User: The target is PTS glucose transporter subunit IIA from a Scrofimicrobium species.

Target sequence: MSRDFILEAPVRGTVSPLAQVPDRAFADEMLGPGIALDPTDTGTVTVGAPAAGLIRTIHPHAFVLQVSPKLAALVHLGIDTYRAGADQFKMLIEPGRYVNRMEPIIEWNIDRTVESKFAPWVVVTILGFHTDEMSLTPAVEYGDRVCPGQQILQLHCDQD

Starting antibody Fv, with heavy (HC) and light (LC) chains each numbered sequentially: VH: EVKLEESGGGLVQPGGSMKLSCVASGFKISLTPMNWVRQSPEKGLDWVAEIDVPELDIVTHYAESVKGRFTISRDDSKNSVYLQMNNLRPEDTGIYYCTPGRNSFGYWGQGTLVTVSA VL: DVVMTQTPLSLPVSLGDQASISCRSSQSLVSKNGENMLHWFLQKPGQSPKLLIYKASNRHSGVPERFSGSGSGTDFTLKISRVEAEDLGVYFCSQTLKRPYTFGGGTKLEIK

This is the structural model for those sequences.
């Protein structure tokens, strides 16, 4: 039986291909396929869950949301931001919690990230993706502006 | 900079055992599928095994020629992948590489030589 | 298993020549997303393989523009527009659509 998963924009931003991200692991899709957002908000924003699921891991700058036993979404806030000061991020959820779509996960001061000379790209990458069994289709075009909760990716699995 | 360093190869008798290691830097293997690929003059490049990520149900896959004899594993705290090779045969002789990802084999280490000879 | 067949096995050239290498697969390499999961590598003497072209036609970072890939489905071609000395070595194709992932037998590019 085939299954579809819809992923929504965790922040407001402009849609970009992963290839434009200044990080080889993301740009080369070593972790998996996905999409990038160039945030358009300033100040502190709330980063929402792109789907319903289980928070497997969470760090100030990133979280992994498991949507099925074999699939998860990685949401990564900025590039090299594991080096950023803790005052830029506030985690709102403990690992092991089940969350609903767009439930607040991290509060992020984007201005502090940019002032500290980190690129503020938001990466949404699919973990567990298999090209033989699945397809990932953007629900938006590159260059589109999206709002939090807007559909950005559709994952189709031929069977489970 | 993405870098991979394989080690643990050497000379072994048929029927013997050996464990290979691969240390990665420049990325976290905990989020990346990892592969072993080997190369010999007689058979060329030959995929051996794959291990998926621990954030999901870990799934391993093996080439039919090594299934039941080889075991791929990972230690994310050491950013390392291993290949335990048992009941080695002369046709297992070759240079063994680890390589990240499923999309393409984009990065390769220098390899480690395994020689299985009586 | 997907069988990958490369031709020719050896390709003698003069520097500055155009070179063309073929790879054929026993099954279509088109993914559910419509991408050709076919990749090209160069292995220079004494070195490990290095990716040149991924998904049939995309140059990997740092690969010179004289390398180009084309083809779809089951038939693929790597072209070198003007061979330089640094291009000598063995070229491999591979597929990552289906396990077991498989490789072509290689094409040795060498000086006449």
């Amino acid at each position: 039986m085939s299954r579809d998963f819809i992923l929504e924009a965790p922040v407001r931003g402009t849609v970009s291909p992963l290839a434009q991200v200044p990080d080889r692991a993301f740009a080369d899709e070593m972790l998996g396929p996905g999409i990038a957002l160039d945030p358009t908000d300033t100040g502190t924003v709330t980063v929402g869950a792109p789907a319903a699921g289980l928070i497997r891991t969470i760090h100030p700058h990133a979280f992994v949301l498991q949507v099925s036993p074999k699939l998860a979404a990685l949401v990564h806030l900025g590039i090299d931001t594991y080096r950023a000061g803790a005052d830029q991020f506030k985690m709102l959820i403990e690992p092991g919690r089940y969350v609903n779509r767009m439930e607040p996960i991290i509060e992020w001061n984007i201005d502090r990230t940019v002032e500290s000379k980190f690129a503020p790209w938001v990466v949404v990458t699919i973990l567990g993706f298999h090209t033989d069994e699945m397809s990932l289709t953007p629900a938006v075009e590159y260059g589109d502006r999206v709002c939090p909760g807007q559909q950005i990716l559709q994952l189709h699995c031929d069977q489970d | 900079e993405v870098k991979l360093e394989e080690s643990g190869g050497g000379l072994v008798q048929p029927g013997g055992s050996m464990k290979l290691s691969c240390v990665a830097s420049g990325f976290k293997i905990s989020l990346t599928p990892m592969n072993w690929v080997r190369q010999s003059p007689e058979k060329g490049l030959d995929w051996v095994a794959e291990i998926d990520v621990p954030e999901l149900d870990i799934v391993t896959h093996y080439a039919e020629s090594v299934k039941g004899r080889f075991t791929i594993s990972r230690d994310d705290s050491k950013n390392s992948v291993y290949l335990q090779m048992n009941n080695l045969r002369p046709e297992d002789t070759g240079i063994y590489y680890c390589t990240p990802g499923r999309n393409s084999f984009g990065y390769w280490g220098q390899g480690t030589l395994v020689t299985v000879s009586a | 298993d997907v069988v990958m067949t490369q031709t020719p096995l050896s390709l003698p050239v003069s520097l500055g020549d155009q070179a063309s290498i073929s790879c054929r697969s026993s099954q279509s390499l088109v993914s559910k997303n419509g991408e050709n999961m076919l990749h090209w590598f160069l292995q220079k003497p004494g070195q490990s393989p290095k990716l040149l072209i991924y998904k049939a036609s995309n140059r990997h970072s740092g690969v010179p523009e004289r390398f180009s890939g084309s083809g779809s489905g089951t038939d693929f071609t790597l072209k070198i527009s003007r061979v330089e000395a640094e291009d000598l070595g063995v070229y491999f194709c591979s597929q990552t659509l289906k396990r077991p992932y498989t490789f072509g037998g290689g094409t040795k590019l060498e000086i006449k």

Reply: All structures and binding outcomes here are computed predictions, not measurements.

User: What does HC D52S/D57W/Y107H do?

Reply: It is predicted to bind far worse than the starting design, which remains the reference. In CDR-H3, HC Tyr107 hydrogen-bonds to target Asp28 and packs against Met30, while the two CDR-H2 aspartates make little or no contact. Losing the tyrosine may matter, but the mutant has no reliable pose and no substitution can be singled out.

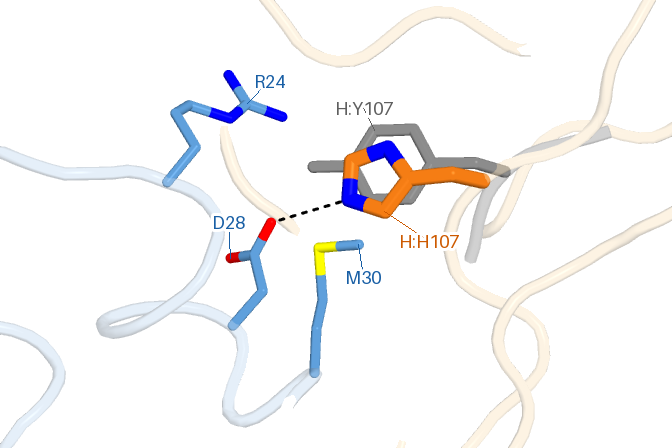
HC Y107H, with the old side chain gray, the new one orange, and target Arg24, Asp28 and Met30 blue. Each close-up shows one of several predicted models, with close polar atoms joined by dashes; the discussion ignores those that don't recur across predictions.

User: And HC V53I?

Reply: Predicted binding is essentially unchanged, so the valine stays. The longer isoleucine reaches from CDR-H2 to target Leu127, where valine has no stable contact, but this hydrophobic touch brings no clear benefit.

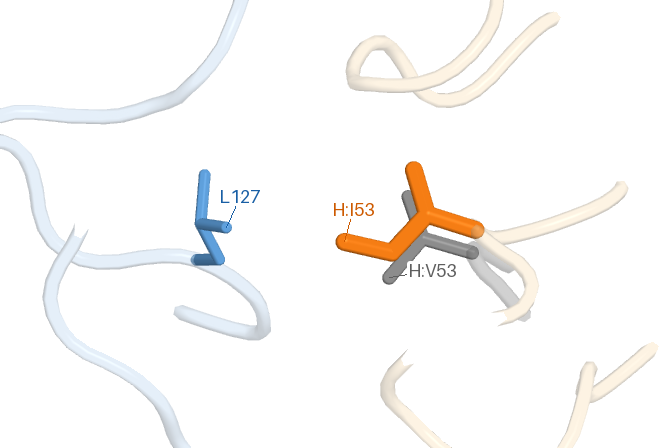
HC V53I beside target Leu127.

User: How does HC T32I fare?

Reply: It is predicted to improve binding and becomes the reference. Threonine at this CDR-H1 position rests on target Met30, whereas isoleucine covers both Met30 and Leu31. Replacing a hydroxyl with hydrocarbon probably suits these two nonpolar side chains. Nearby, HC Leu31 gains contact with target Leu127.

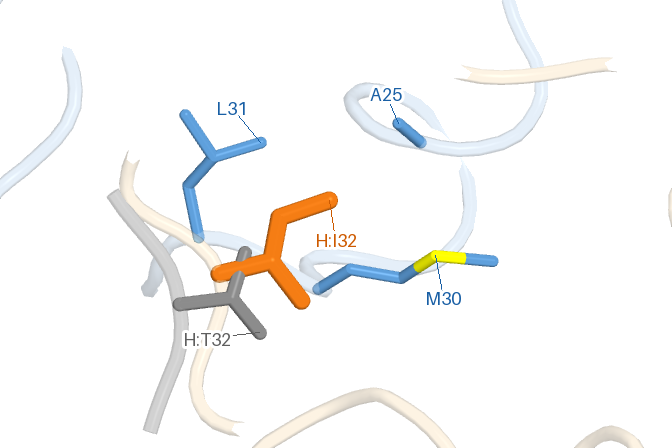
HC T32I with target Ala25, Met30 and Leu31.

User: What about LC S31L?

Reply: This mutant is a poorer predicted binder and is dropped. Serine and leucine both lie against target Thr131 from CDR-L1. LC Arg99 gains a salt bridge to target Asp132, but the HC loses packing on target Arg56, Gln66 and Tyr82, so the extra bulk may shift how the antibody sits.

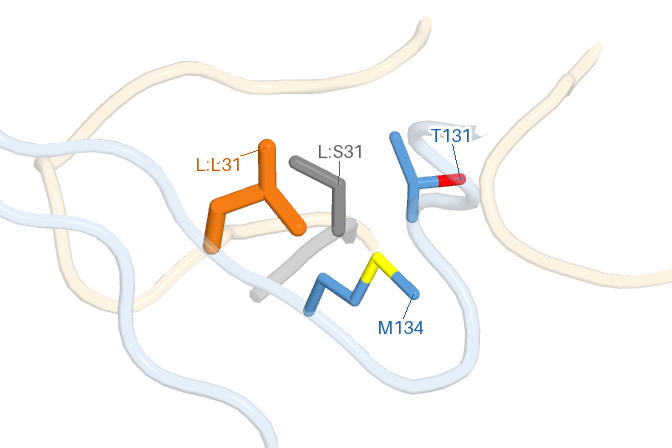
LC S31L with target Thr131 and Met134.

User: Suppose HC L31E/Y107K is combined with LC K32I.

Reply: That is expected to reduce affinity sharply, leaving no dependable pose. In the reference, HC Leu31 sits among target Leu31, Leu74 and Leu127, an unlikely home for a charge. LC Lys32, in CDR-L1, runs along target Thr131 to Ser135 and forms a salt bridge with Asp158, which isoleucine cannot do. HC Tyr107 goes too, so any of the three could be responsible.

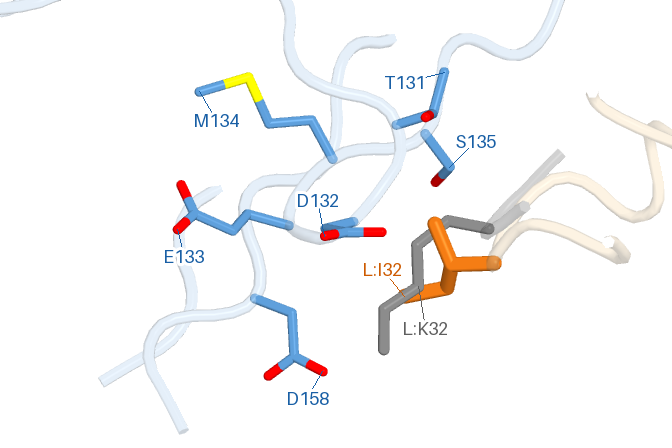
LC K32I with target Thr131 to Ser135 and Asp158.

User: What happens with HC F27M?

Reply: It is predicted to impair binding. Both side chains contact target Met30 from CDR-H1, but the flexible methionine may support it less well than a flat aromatic ring. HC Val2, in the framework, also loses its contact with target Arg24.

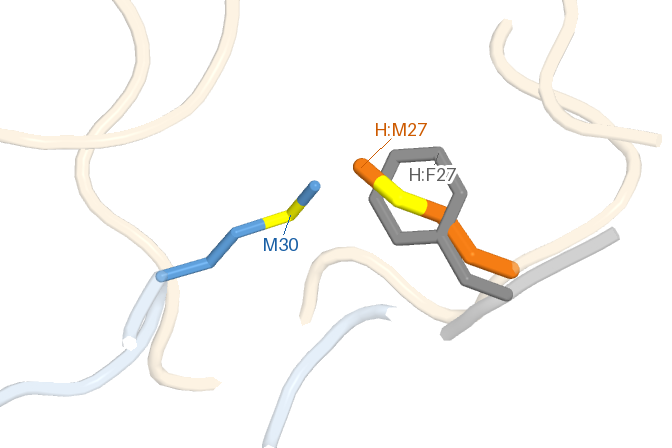
HC F27M next to target Met30.

User: And HC L31T on its own?

Reply: It makes no real difference to predicted binding and is not adopted. Threonine keeps the contact with target Leu127 but gives up those with Leu31 and Leu74. Filling this hydrophobic patch completely therefore seems unnecessary.

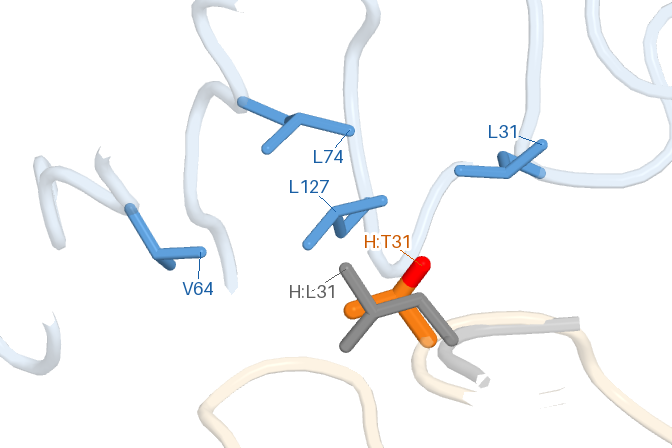
HC L31T with target Leu31, Val64, Leu74 and Leu127.

User: How about HC I32T with LC S61H/K98I?

Reply: The combination is predicted to bind worse. Back as threonine, HC residue 32 keeps target Met30 but loses Leu31. LC His61 in CDR-L2 now packs against target Arg24, while LC Ile98 in CDR-L3 only grazes Asp132, on which the lysine rested. Undoing T32I is a plausible cause, though the LC substitutions may contribute.

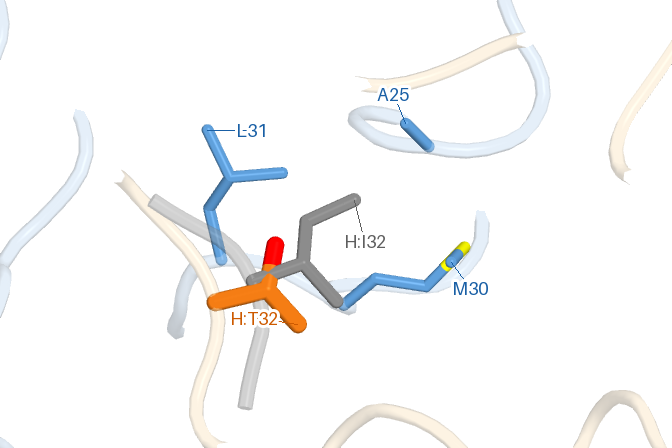
HC I32T with target Ala25, Met30 and Leu31.

User: What comes of HC L31I/Y107R plus LC S61R?

Reply: It is a much poorer predicted binder. Both arginines form salt bridges with target Asp28, but both also lie close to Arg24, where repulsion may offset the gain. HC Ile31 retains only target Leu31 from the leucine patch, and HC Phe27 comes off Met30. These effects cannot be separated.

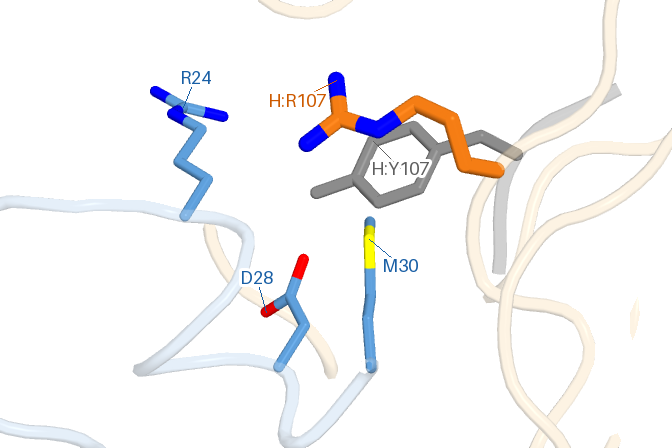
HC Y107R with target Arg24, Asp28 and Met30.

User: And HC P33Y/R102K/Y107V?

Reply: These are predicted to impair binding severely. In CDR-H3, HC Arg102 hydrogen-bonds to the backbone of target Leu31 and Phe129, whereas lysine bonds to His130 instead. HC Val107 cannot hydrogen-bond to target Asp28 and only brushes Met30. HC Tyr33 in CDR-H1 adds a hydrogen bond to the target Gly128 backbone, apparently too little to compensate.

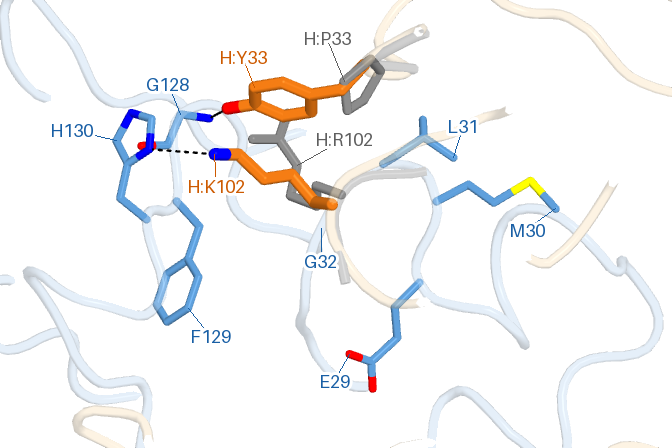
HC R102K and P33Y with target Glu29 to Gly32 and Gly128 to His130.

User: What is the effect of LC H60E?

Reply: It is expected to enhance affinity, and this mutant is the new reference. The CDR-L2 histidine only skims target Asp28, and the glutamate has no lasting target contact. Elsewhere, LC Lys32 adds packing against target Asp158 and HC Leu31 slips off target Leu31. The contacts do not explain the gain.

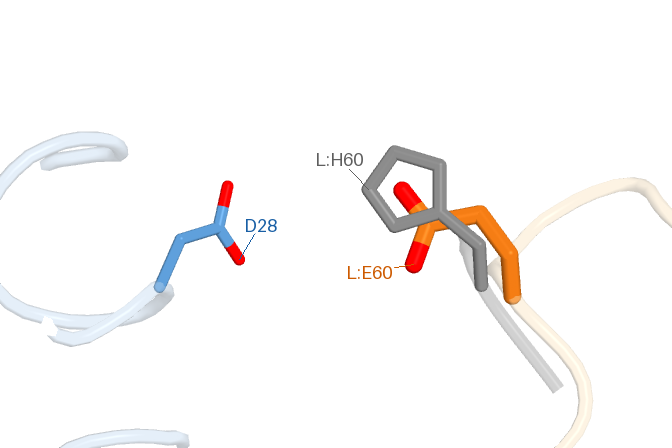
LC H60E near target Asp28.

User: How does HC P54I/P100Y with LC K32S do?

Reply: It is predicted to bind much worse, and no pose is trustworthy. HC Pro54 in CDR-H2 is only lightly engaged, but HC Pro100 in CDR-H3 rests on target Met30, where tyrosine might be too large. Serine at LC position 32 also cannot supply the salt bridge to target Asp158. The individual costs are unknown.

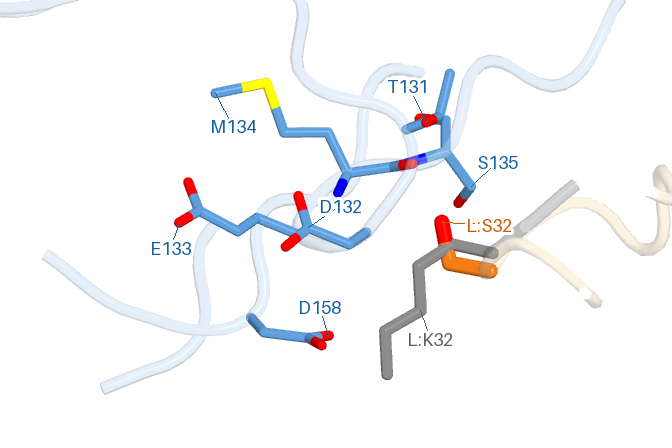
LC K32S laid onto the reference pose, with target Thr131 to Ser135 and Asp158.

User: What about HC P100V alone?

Reply: Valine here is expected to reduce affinity. It hardly reaches target Met30, against which the proline packs. Proline's ring probably provides both a close fit and a constraint on the shape of CDR-H3.

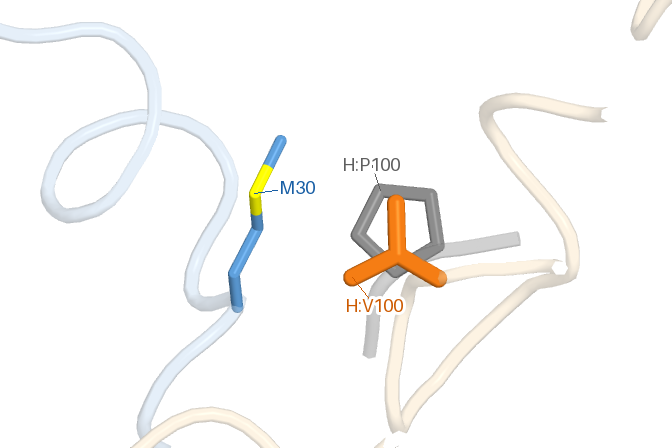
HC P100V beside target Met30.

User: And HC S104N with LC E60H/R99T?

Reply: This is a better predicted binder and takes over as the reference. LC Arg99 in CDR-L3 only glances off target His130, and none of the new residues, including HC Asn104 in CDR-H3, holds a steady target contact. HC Leu56 in CDR-H2 trades target Thr57 for Gln66, which offers no clear explanation. Because LC His60 is restored, the gain seems to come from S104N, R99T or both.

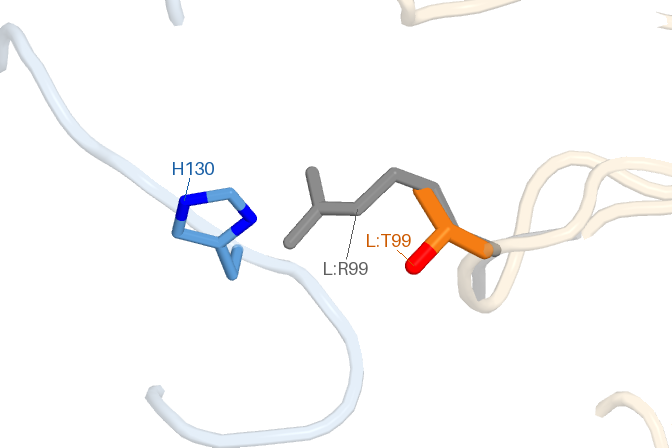
LC R99T near target His130.

User: What does HC P33A do?

Reply: It is predicted to impair binding. Proline and alanine both make only marginal contact with target Met30, so the contacts give no reason. The proline may help hold CDR-H1 in shape next to HC Ile32.

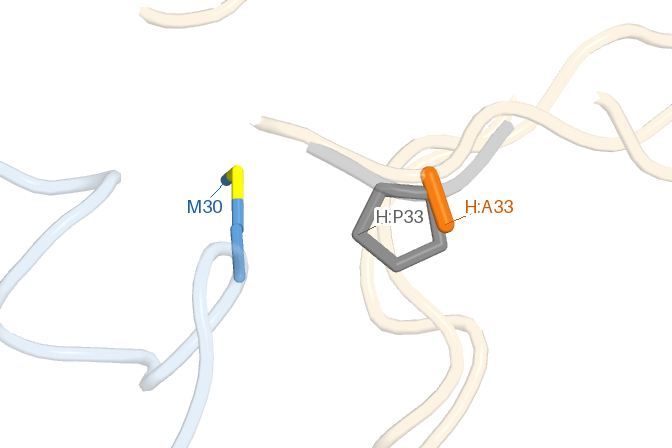
HC P33A near target Met30.

User: How about HC I32V/L56G with LC S31F?

Reply: That mutant is a far poorer predicted binder, with no credible pose. Valine shortens the HC side chain covering target Met30 and Leu31, and glycine removes the one lying on Gln66 and Ala72. Phenylalanine adds bulk beside target Thr131, where leucine is already unfavorable in the predictions. Each could contribute.

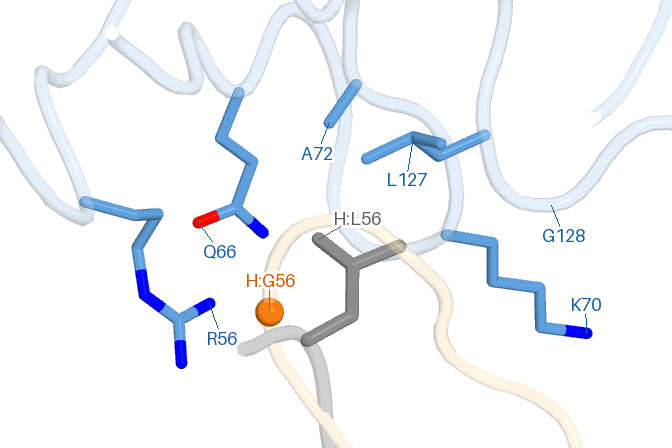
HC L56G laid onto the reference pose, with target Arg56, Gln66, Lys70, Ala72, Leu127 and Gly128.

User: Which design is best overall?

Reply: The one carrying HC T32I/S104N and LC R99T. It is predicted to bind far better than the starting design, with a confidently modelled interface.

Its sequence: VH: EVKLEESGGGLVQPGGSMKLSCVASGFKISLIPMNWVRQSPEKGLDWVAEIDVPELDIVTHYAESVKGRFTISRDDSKNSVYLQMNNLRPEDTGIYYCTPGRNNFGYWGQGTLVTVSA VL: DVVMTQTPLSLPVSLGDQASISCRSSQSLVSKNGENMLHWFLQKPGQSPKLLIYKASNRHSGVPERFSGSGSGTDFTLKISRVEAEDLGVYFCSQTLKTPYTFGGGTKLEIK

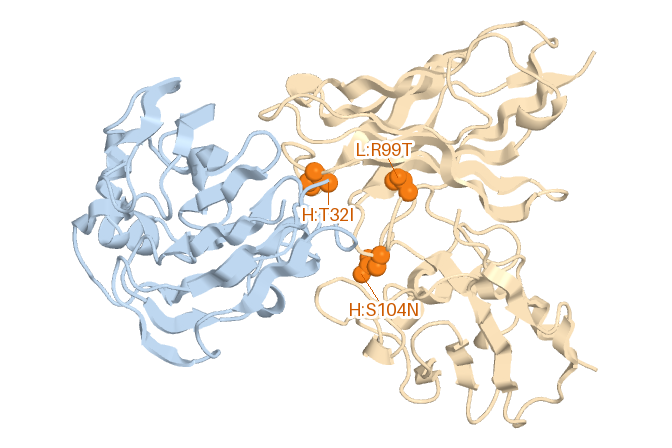
The final complex, with the target pale blue, the binder pale orange and the side chains that differ from the start as orange spheres.

User: What does this target want from a binder?

Reply: The predictions favor close nonpolar packing around target Met30, supplied by HC Val2, Phe27, Ile32, Pro100 and Tyr107. Single substitutions support an aromatic ring at HC 27, isoleucine over threonine at HC 32, and proline at HC 33 and 100. HC 31 and 53 are more tolerant.

Polar contacts surround this core. HC Tyr107 hydrogen-bonds to target Asp28, and HC Arg102 to the Phe129 backbone. LC Lys32 follows target Thr131 to Ser135 and pairs with Asp158. Every mutant replacing one of these binder residues is predicted to bind far worse, though always with other substitutions present. HC Asn104 and LC Thr99 are favored together, without an evident contact to explain it.

The predictions argue against bulk at LC 31, against weakening the packing on target Met30 and, more tentatively, against positive charges that approach target Asp28 while crowding Arg24.